# Mutations in a minibinder against head decoration protein

The target is head decoration protein from Enterobacterales.

Target sequence: MKTSERYPVTQGDVIVNYASSLFDRTEVTAPSLPADVFCGDILDSKTFALFDSSAADAGKPIINLSNMSADGKPKTLVIVDRHVVITDFALRAKDAASKKAALEALTASGDIRLAINADYFKA

Starting binder sequence: SLLRLMLEEGLELVKELKEEFQMSDKPANQLARVVRALVKGMKKGESEAEFFKKYPKKKIGKHNYKMARWIFKQLEKEFN

Structure prediction before any mutation:
């Protein structure tokens, strides 16, 4: 499914570095998707909707790396796992507050770390 | 929407970029500087090739470069 208004995120936009290609990604199966999902979407681990930190009984944030259409059938998604350094510029959650909460939760253990990236416009 | 990025200046541009890309203040301000230059060039008829020859990846950073190229393509539809 094409989205002409969305920045086209790639896995390389999300994962900057990793300790091993065996641990940086894993697969999860969604029983169904409530909407089309795209690489860089931070999803709720219970519902696979965009992560919403204000939702009652919210699951854990997961970083989706797959582009997948919602069609009512189960879908296997590639997600960020562990021992990786990520950047956040291309990630999307329900809103900015949810994205901030998701990143705090995802990085809390140190298994996922945020890259420091200061790409300034220089005269 | 992205059309508004072309029309917004100052703090309004930063606010629109924060909403569009869910970014914090610092990265939004960095990208806003690139977008202002991009829009100024587009208003003068500068092509994508001409602009990004002056603003290559090494000058503005990988992330700003990739986002600005995409923004240019979206705004280009509005000029044509």
């Amino acid at each position: 499914m094409k989205t002409s208004e969305r920045y086209p995120v790639t896995q390389g936009d999300v994962i900057v570095n990793y300790a091993s290609s065996l641990f940086d990604r894993t697969e999860v199966t969604a029983p169904s998707l409530p909407a089309d999902v795209f690489c860089g979407d931070i999803l709720d681990s219970k519902t696979f909707a965009l992560f919403d930190s204000s939702a009652a009984d919210a699951g854990k944030p997961i970083i989706n790396l797959s582009n997948m259409s919602a069609d009512g059938k189960p879908k296997t998604l590639v997600i960020v796992d562990r021992h990786v350094v990520i950047t956040d510029f291309a990630l999307r959650a329900k809103d900015a507050a949810s994205k901030k909460a998701a990143l705090e939760a995802l990085t809390a253990s140190g298994d996922i770390r945020l890259a420091i990236n200061a790409d300034y416009f220089k005269a | 929407s992205l059309l508004r990025l072309m029309l917004e200046e100052g703090l309004e541009l930063v606010k629109e970029l924060k909403e569009e890309f869910q970014m914090s203040d610092k990265p939004a301000n960095q990208l806003a500087r690139v977008v202002r230059a991009l829009v100024k060039g587009m208003k003068k008829g500068e092509s994508e090739a001409e602009f990004f020859k002056k603003y290559p990846k090494k000058k503005i950073g990988k992330h700003n470069y990739k986002m600005a190229r995409w923004i240019f393509k979206q705004l280009e539809k509005e000029f044509n």

Every structure and outcome here is a computer prediction, with nothing measured in the laboratory.

## The binder's helices and the loop at Gln22

With glutamine 22 mutated to aspartate and tryptophan 70 to phenylalanine, the binder's predicted affinity falls sharply. In the starting design, which serves as the template until another outranks it, Gln22 rests against target Arg92, Asp95 and Ala96. It hydrogen-bonds to the backbone of target Ala93 and, through its own backbone, to Lys99. Binder Trp70, on helix 4, covers target Glu5 through Pro8. Both replacements are smaller and may fall short of these partners, but the design has no reliable pose in which to check this.

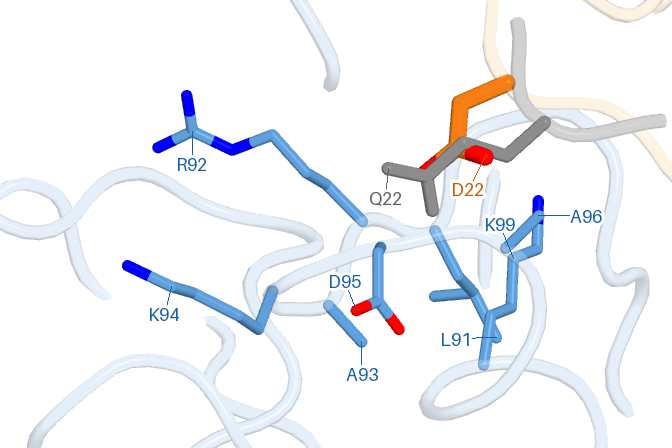
Glutamine 22 to aspartate near target Arg92, Ala93 and Asp95, with the old side chain gray, the new one orange and target residues blue. Throughout, dashed lines are the polar contacts of just the one model drawn; a bond that most other predictions lack is treated as absent in the text.

Against the template, mutating arginine 33 to histidine leaves predicted affinity about level. Arg33, on binder helix 2, only grazes target Phe121, whereas the histidine packs against it. The closer contact brings no evident benefit, and the mutation is not kept.

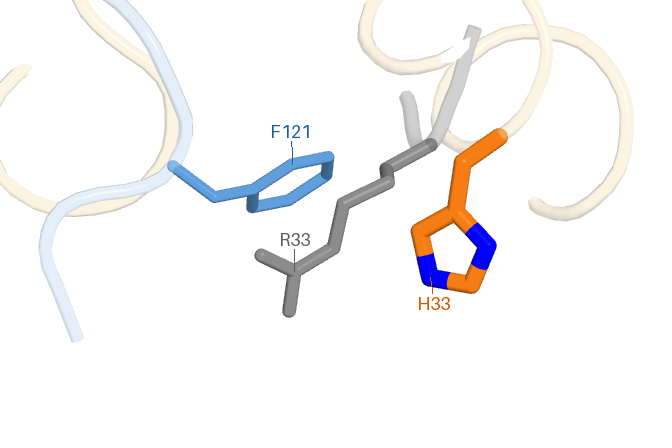
Arginine 33 to histidine, with target Phe121.

If glutamine 22 is changed to glutamate and histidine 63 to arginine, binding is expected to be poorer. His63, on binder helix 4, lies against target Phe89 and Asp119, where a long arginine may fit less well than a compact ring. Glutamate keeps the shape of Gln22 but removes its side-chain hydrogen-bond donor and brings negative charge toward target Asp95. The new pose is uncertain, and either mutation could be responsible.

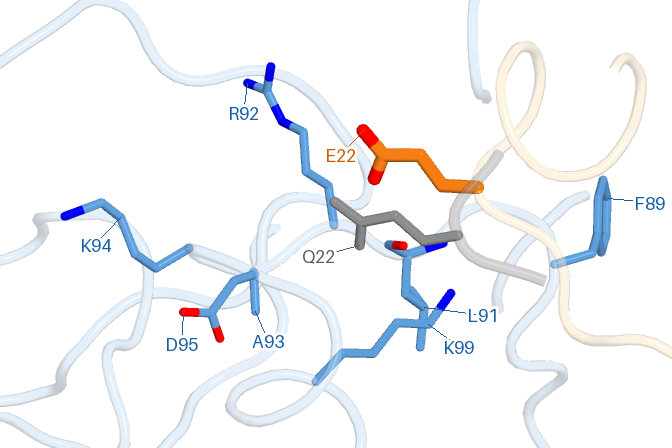
Glutamine 22 to glutamate, with target Arg92, Ala93, Asp95 and Lys99.

When phenylalanine 21 is mutated to glutamate, modelled affinity decreases. Phe21, on binder helix 1, makes only light contact with target Tyr7, Phe89, Leu91 and Lys99, yet this single change leaves no well-defined complex. The largely nonpolar surroundings probably suit an aromatic ring better than a carboxylate, which is costly to remove from water.

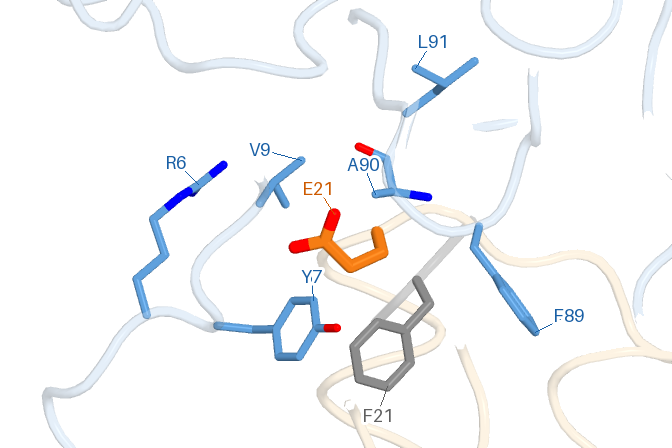
Phenylalanine 21 to glutamate, with target Tyr7, Val9, Phe89 and Leu91.

Relative to the template, changing arginine 33 to aspartate holds computed affinity near baseline. The position loses its faint contact with target Phe121, while binder Phe21 settles against target Tyr7. Arginine, histidine and aspartate all fare alike, suggesting that position 33 contributes little. The template keeps its arginine.

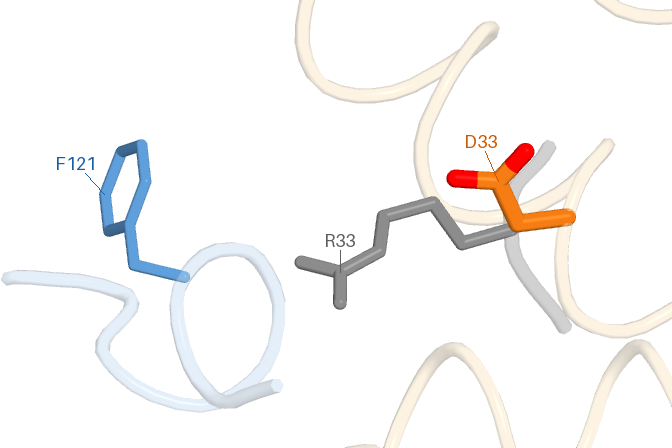
Arginine 33 to aspartate, with target Phe121.

If leucine 2 is mutated to phenylalanine and phenylalanine 21 to proline, binding is predicted to be much poorer. Binder Leu2 has no lasting contact with the target, so position 21 is the likelier cause, although this design does not separate the two. Proline removes the aromatic ring near target Tyr7 and Phe89 and, lacking a backbone amide hydrogen, may distort the end of helix 1. The binder can no longer be placed with confidence.

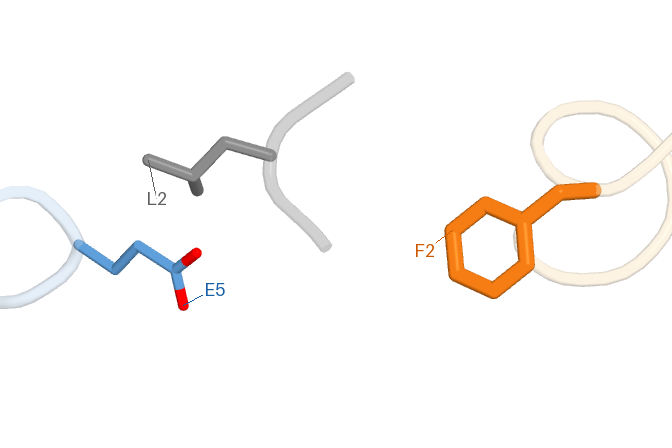
Leucine 2 to phenylalanine, with target Glu5 and the variant overlaid on the template's pose.

## The loop and its neighbors

With glutamine 22 changed to aspartate and glutamine 30 to glutamate, predicted affinity drops steeply. Gln30, on binder helix 2, merely brushes target Tyr120 and Phe121, so more contact is at stake in the loop. A short, acidic aspartate may lose the bond to target Ala93 and be repelled by Asp95, though no dependable pose confirms this.

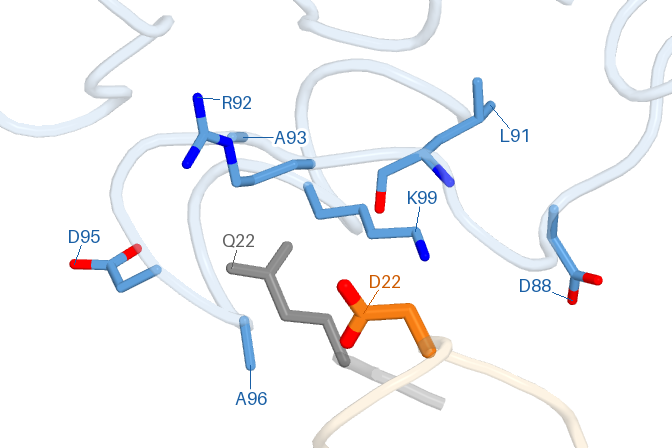
Glutamine 22 to aspartate, with target Arg92, Ala93, Asp95 and Ala96.

Compared with the template, mutating glutamine 22 to glycine and lysine 26 to valine greatly lowers modelled affinity. Binder Lys26 has no stable target partner here, while glycine strips away the side chain lying against target Arg92, Asp95 and Ala96. The complex becomes ill-defined without any added acid, hinting that lost packing or a looser loop also matters. Valine, a weak helix former, could contribute by unsettling helix 2.

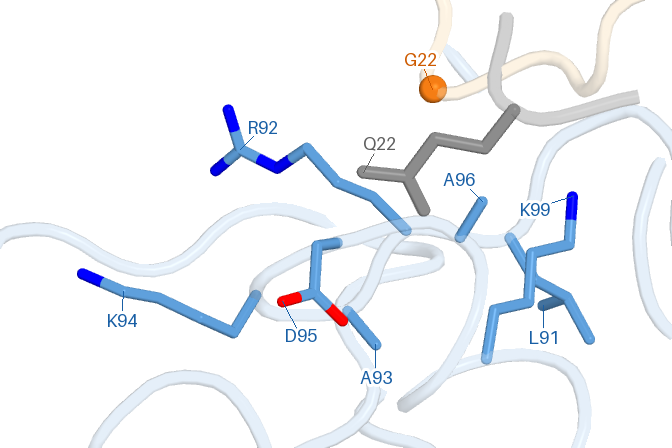
Glutamine 22 to glycine, with target Arg92, Asp95, Ala96 and Lys99.

If glutamate 20 is changed to lysine and glutamine 22 to tyrosine, weaker binding is expected. Glu20, on binder helix 1, just reaches target Glu5, where a positive charge might seem welcome. Any such benefit is outweighed, perhaps because the rigid tyrosine cannot reproduce glutamine's bond to target Ala93. The new contacts are too uncertain to interpret.

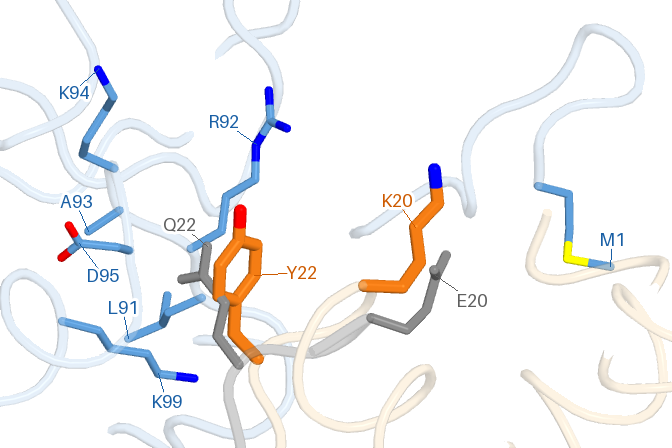
Glutamine 22 to tyrosine and glutamate 20 to lysine, with target Met1, Arg92, Ala93 and Asp95.

When glutamine 22 is mutated to glutamate and glutamine 30 to leucine, computed affinity declines. Leucine could in principle suit the rings of target Tyr120 and Phe121, but no credible pose emerges to show such packing. Glutamate at binder position 22 again accompanies a loss, consistent with a preference for the neutral amide beside target Asp95.

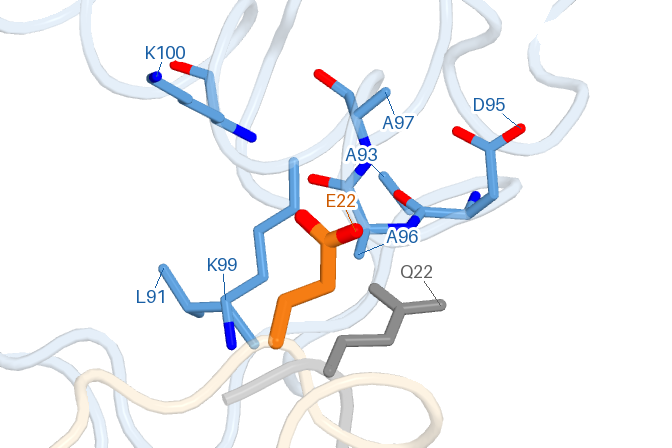
Glutamine 22 to glutamate, overlaid on the template's pose, with target Ala93, Asp95, Ala96 and Lys99.

## Helix 4 and the loop

Taking the template as baseline, changing glutamine 22 to tyrosine and lysine 66 to phenylalanine sharply reduces predicted affinity. Lys66, on binder helix 4, lies against target Tyr7 and forms a salt bridge with Asp13. Phenylalanine cannot supply that charge pairing, and the binder's placement becomes unreliable. The loss exceeds that of the earlier Tyr22 design, which suggests a role for the salt bridge without isolating it.

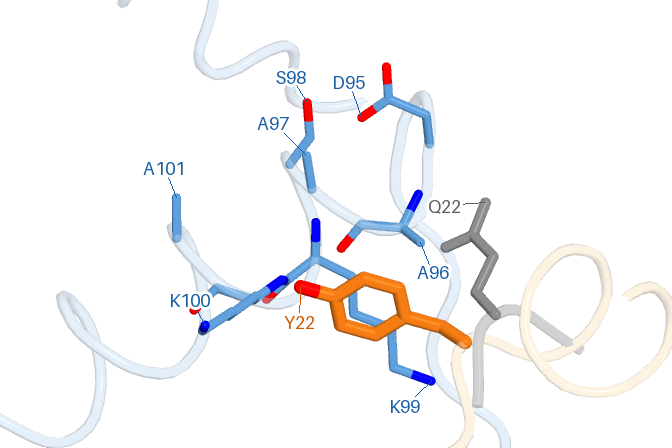
Glutamine 22 to tyrosine, overlaid on the template's pose, with target Asp95, Ala96 and Lys99.

If methionine 67 is mutated to arginine, binding is predicted to be better. Met67, on binder helix 4, packs against target Tyr7 and Phe89. Arginine retains the Phe89 contact, hydrogen-bonds to that residue's backbone and forms a salt bridge with target Asp119. The pose shifts, and binder Lys66 also meets Phe89. Arginine's aliphatic stem probably stands in for methionine while its charged tip engages polar groups that methionine cannot. This design becomes the template.

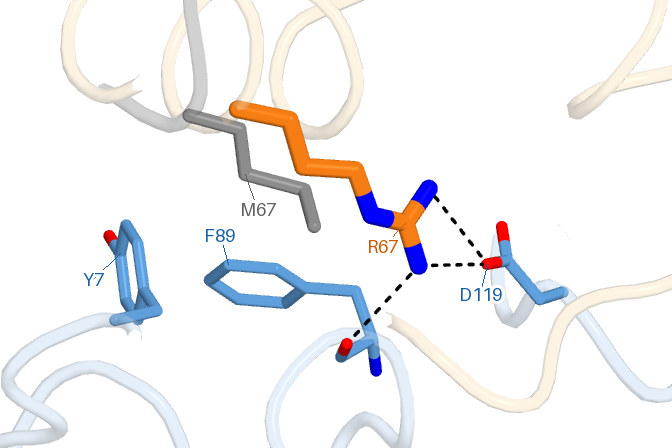
Methionine 67 to arginine, with target Tyr7, Phe89 and Asp119.

With glutamine 22 mutated to aspartate and lysine 77 to alanine, modelled affinity falls far below that of the new template. There, Gln22 still contacts target Arg92 and Asp95 and bonds to Ala93 and Lys99, whereas Lys77, on binder helix 4, has no persistent partner. The pose is again unresolved. Large losses with different companion mutations point to Asp22 as the probable cause.

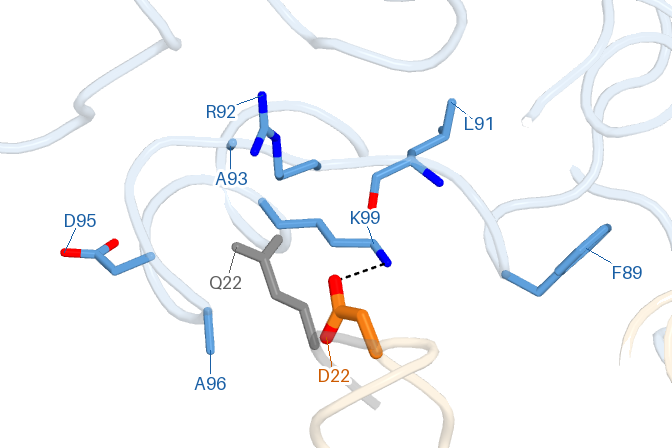
Glutamine 22 to aspartate, with target Arg92, Ala93, Asp95 and Lys99.

Against the template, changing histidine 63 to arginine lowers computed affinity by a wide margin. Binder His63 now sits against target Thr87 and Phe89, and replacing it is enough to leave the complex poorly defined. Arginine may be too long for this site, or may crowd positive charge beside binder Lys66 and Arg67.

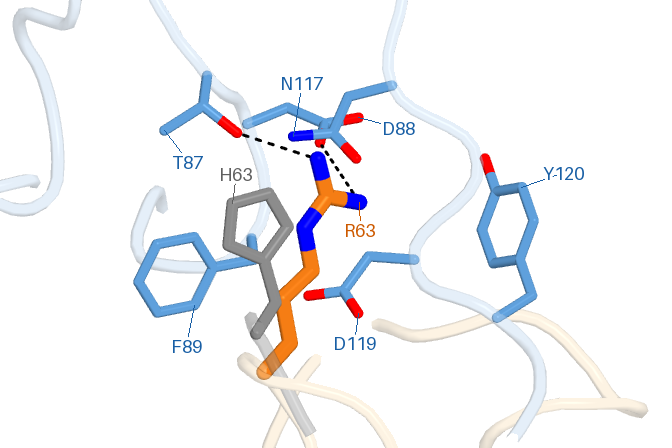
Histidine 63 to arginine, with target Thr87, Phe89 and Asp119.

## Around the ends of the target chain

If glutamate 9 is mutated to arginine, binding is expected to be comparable. Neither side chain at this site on binder helix 1 holds a contact with the target, which likely explains why reversing the charge matters so little. The template is unchanged.

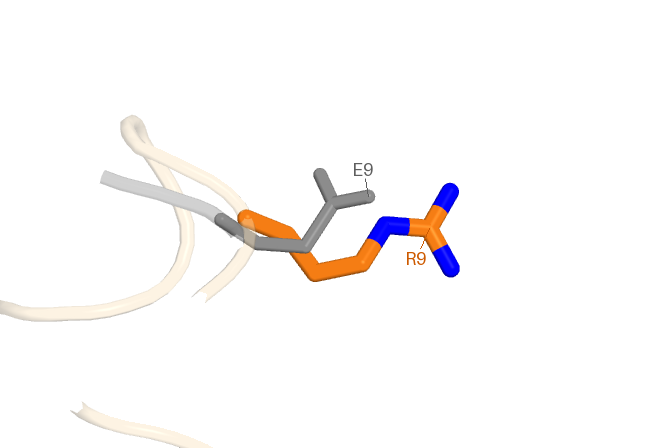
Glutamate 9 to arginine, with no target residue near enough to be drawn.

When serine 1 is changed to phenylalanine and tryptophan 70 to aspartate, predicted affinity decreases greatly. Binder Ser1 does not steadily engage the target, but Trp70 spreads across target Glu5, Arg6, Tyr7 and Pro8. Aspartate gives up that broad surface and may repel Glu5, and no trustworthy pose remains. Position 70 is the more plausible cause, although it does not change alone.

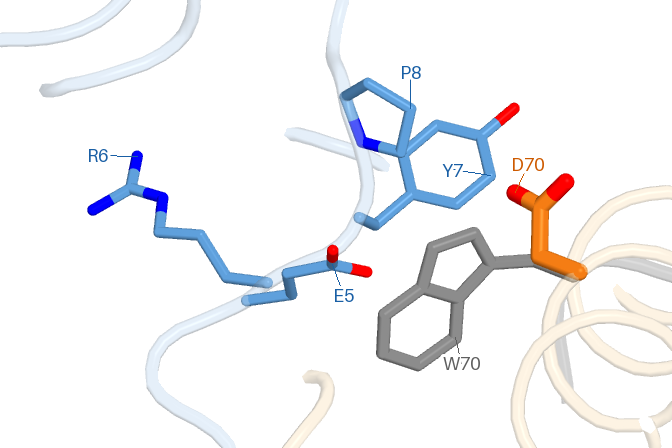
Tryptophan 70 to aspartate, overlaid on the template's pose, with target Glu5, Arg6, Tyr7 and Pro8.

Relative to the template, mutating lysine 26 to glutamate raises modelled affinity. Lys26, on binder helix 2, now skims target Lys122 and Ala123. Glutamate packs against Lys122, and its backbone hydrogen-bonds to that of Ala123. Binder Ser24 and Asp25 also gain hydrogen bonds to the backbones of Lys122 and Ala123, respectively. Removing repulsion between the lysines plausibly lets the target's C-terminal tail draw closer. This design, carrying Glu26 and Arg67, becomes the template.

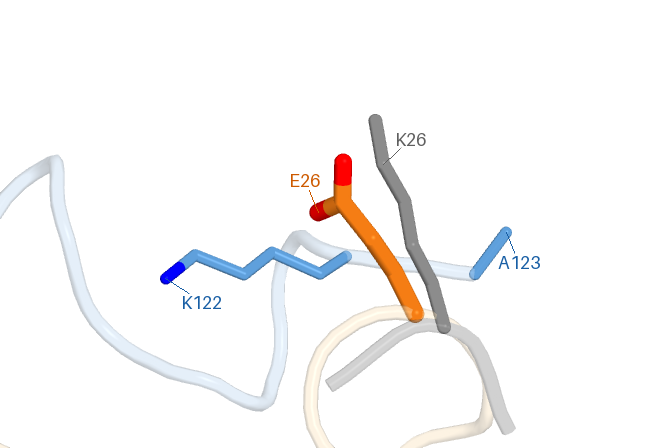
Lysine 26 to glutamate, with target Lys122 and Ala123.

If arginine 4 is changed to leucine and glutamate 9 to arginine, binding is predicted to be much better. Position 4, on binder helix 1, makes no sustained target contact before or after, and Arg9 only brushes target Lys2 and Thr3. The pose shifts, however, bringing binder Leu17 onto target Tyr7, and binder Phe21 onto Tyr7 and Val9. In exchange, binder Gln22 loses its backbone bond to target Lys99, and binder Ser24 loses bonds to the backbones of target Asp119 and Lys122.

The mutated residues' own contacts do not explain the gain, which may reflect closer nonpolar packing along helix 1. Arg9 alone is neutral on the earlier template, so Leu4 may matter, but its effect cannot be separated from the combination. Both mutations are kept.

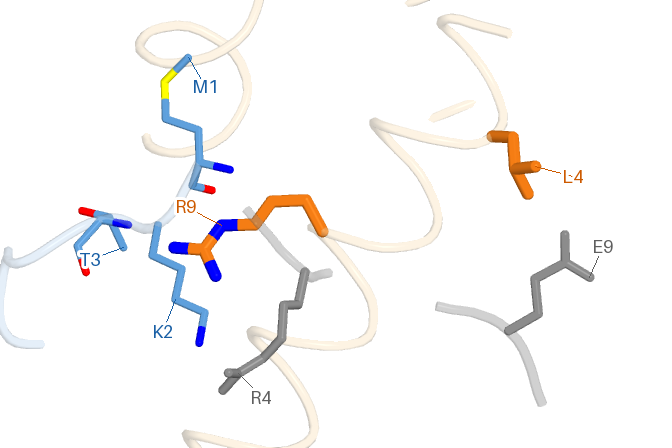
Glutamate 9 to arginine and arginine 4 to leucine, with target Met1, Lys2 and Thr3 and the old binder overlaid on the new pose.

## The whole interface

The best design overall combines arginine 4 to leucine, glutamate 9 to arginine, lysine 26 to glutamate and methionine 67 to arginine. Its interface is modelled with confidence, and its predicted binding is far better than that of the starting design.

Final binder sequence: SLLLLMLERGLELVKELKEEFQMSDEPANQLARVVRALVKGMKKGESEAEFFKKYPKKKIGKHNYKRARWIFKQLEKEFN

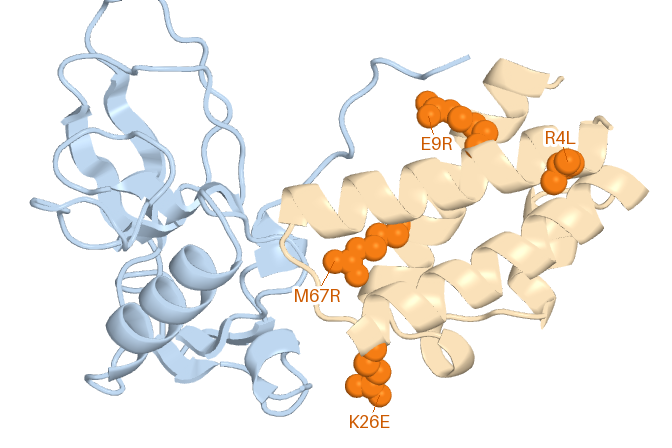
The final complex, with the target pale blue, the binder pale orange and side chains that differ from the start as orange spheres.

The predictions favor a binder that surrounds target Tyr7 with nonpolar surface, supplied by Leu17 and aromatic Phe21 on helix 1, and by broad Trp70 and the long side chains of Lys66 and Arg67 on helix 4. Positive charge appears to suit those last two positions: Lys66 pairs with target Asp13, and Arg67 bonds to the backbone of target Phe89, though its Asp119 salt bridge does not persist in the final pose. Position 63 favors compact histidine over arginine against Phe89.

In the loop, the predictions favor a neutral glutamine at 22, bonded to the backbone of target Ala93. Every design replacing it fares worse, though always with a second mutation. Further polar links join binder Glu20 to target Arg6 and Arg92, binder Ser24 to target Asp119, and binder Lys77 to target Glu5. Glutamate over lysine at 26, and Leu4 together with Arg9, are also favored despite not being among the main final contacts, while position 33 appears tolerant.

The predictions argue against glutamate or proline at 21, acidic residues, glycine or tyrosine at 22, arginine at 63, phenylalanine at 66 and smaller side chains at 70. Only the cautions on Glu21 and Arg63 rest on single mutations, and the rest are inferred from pairs.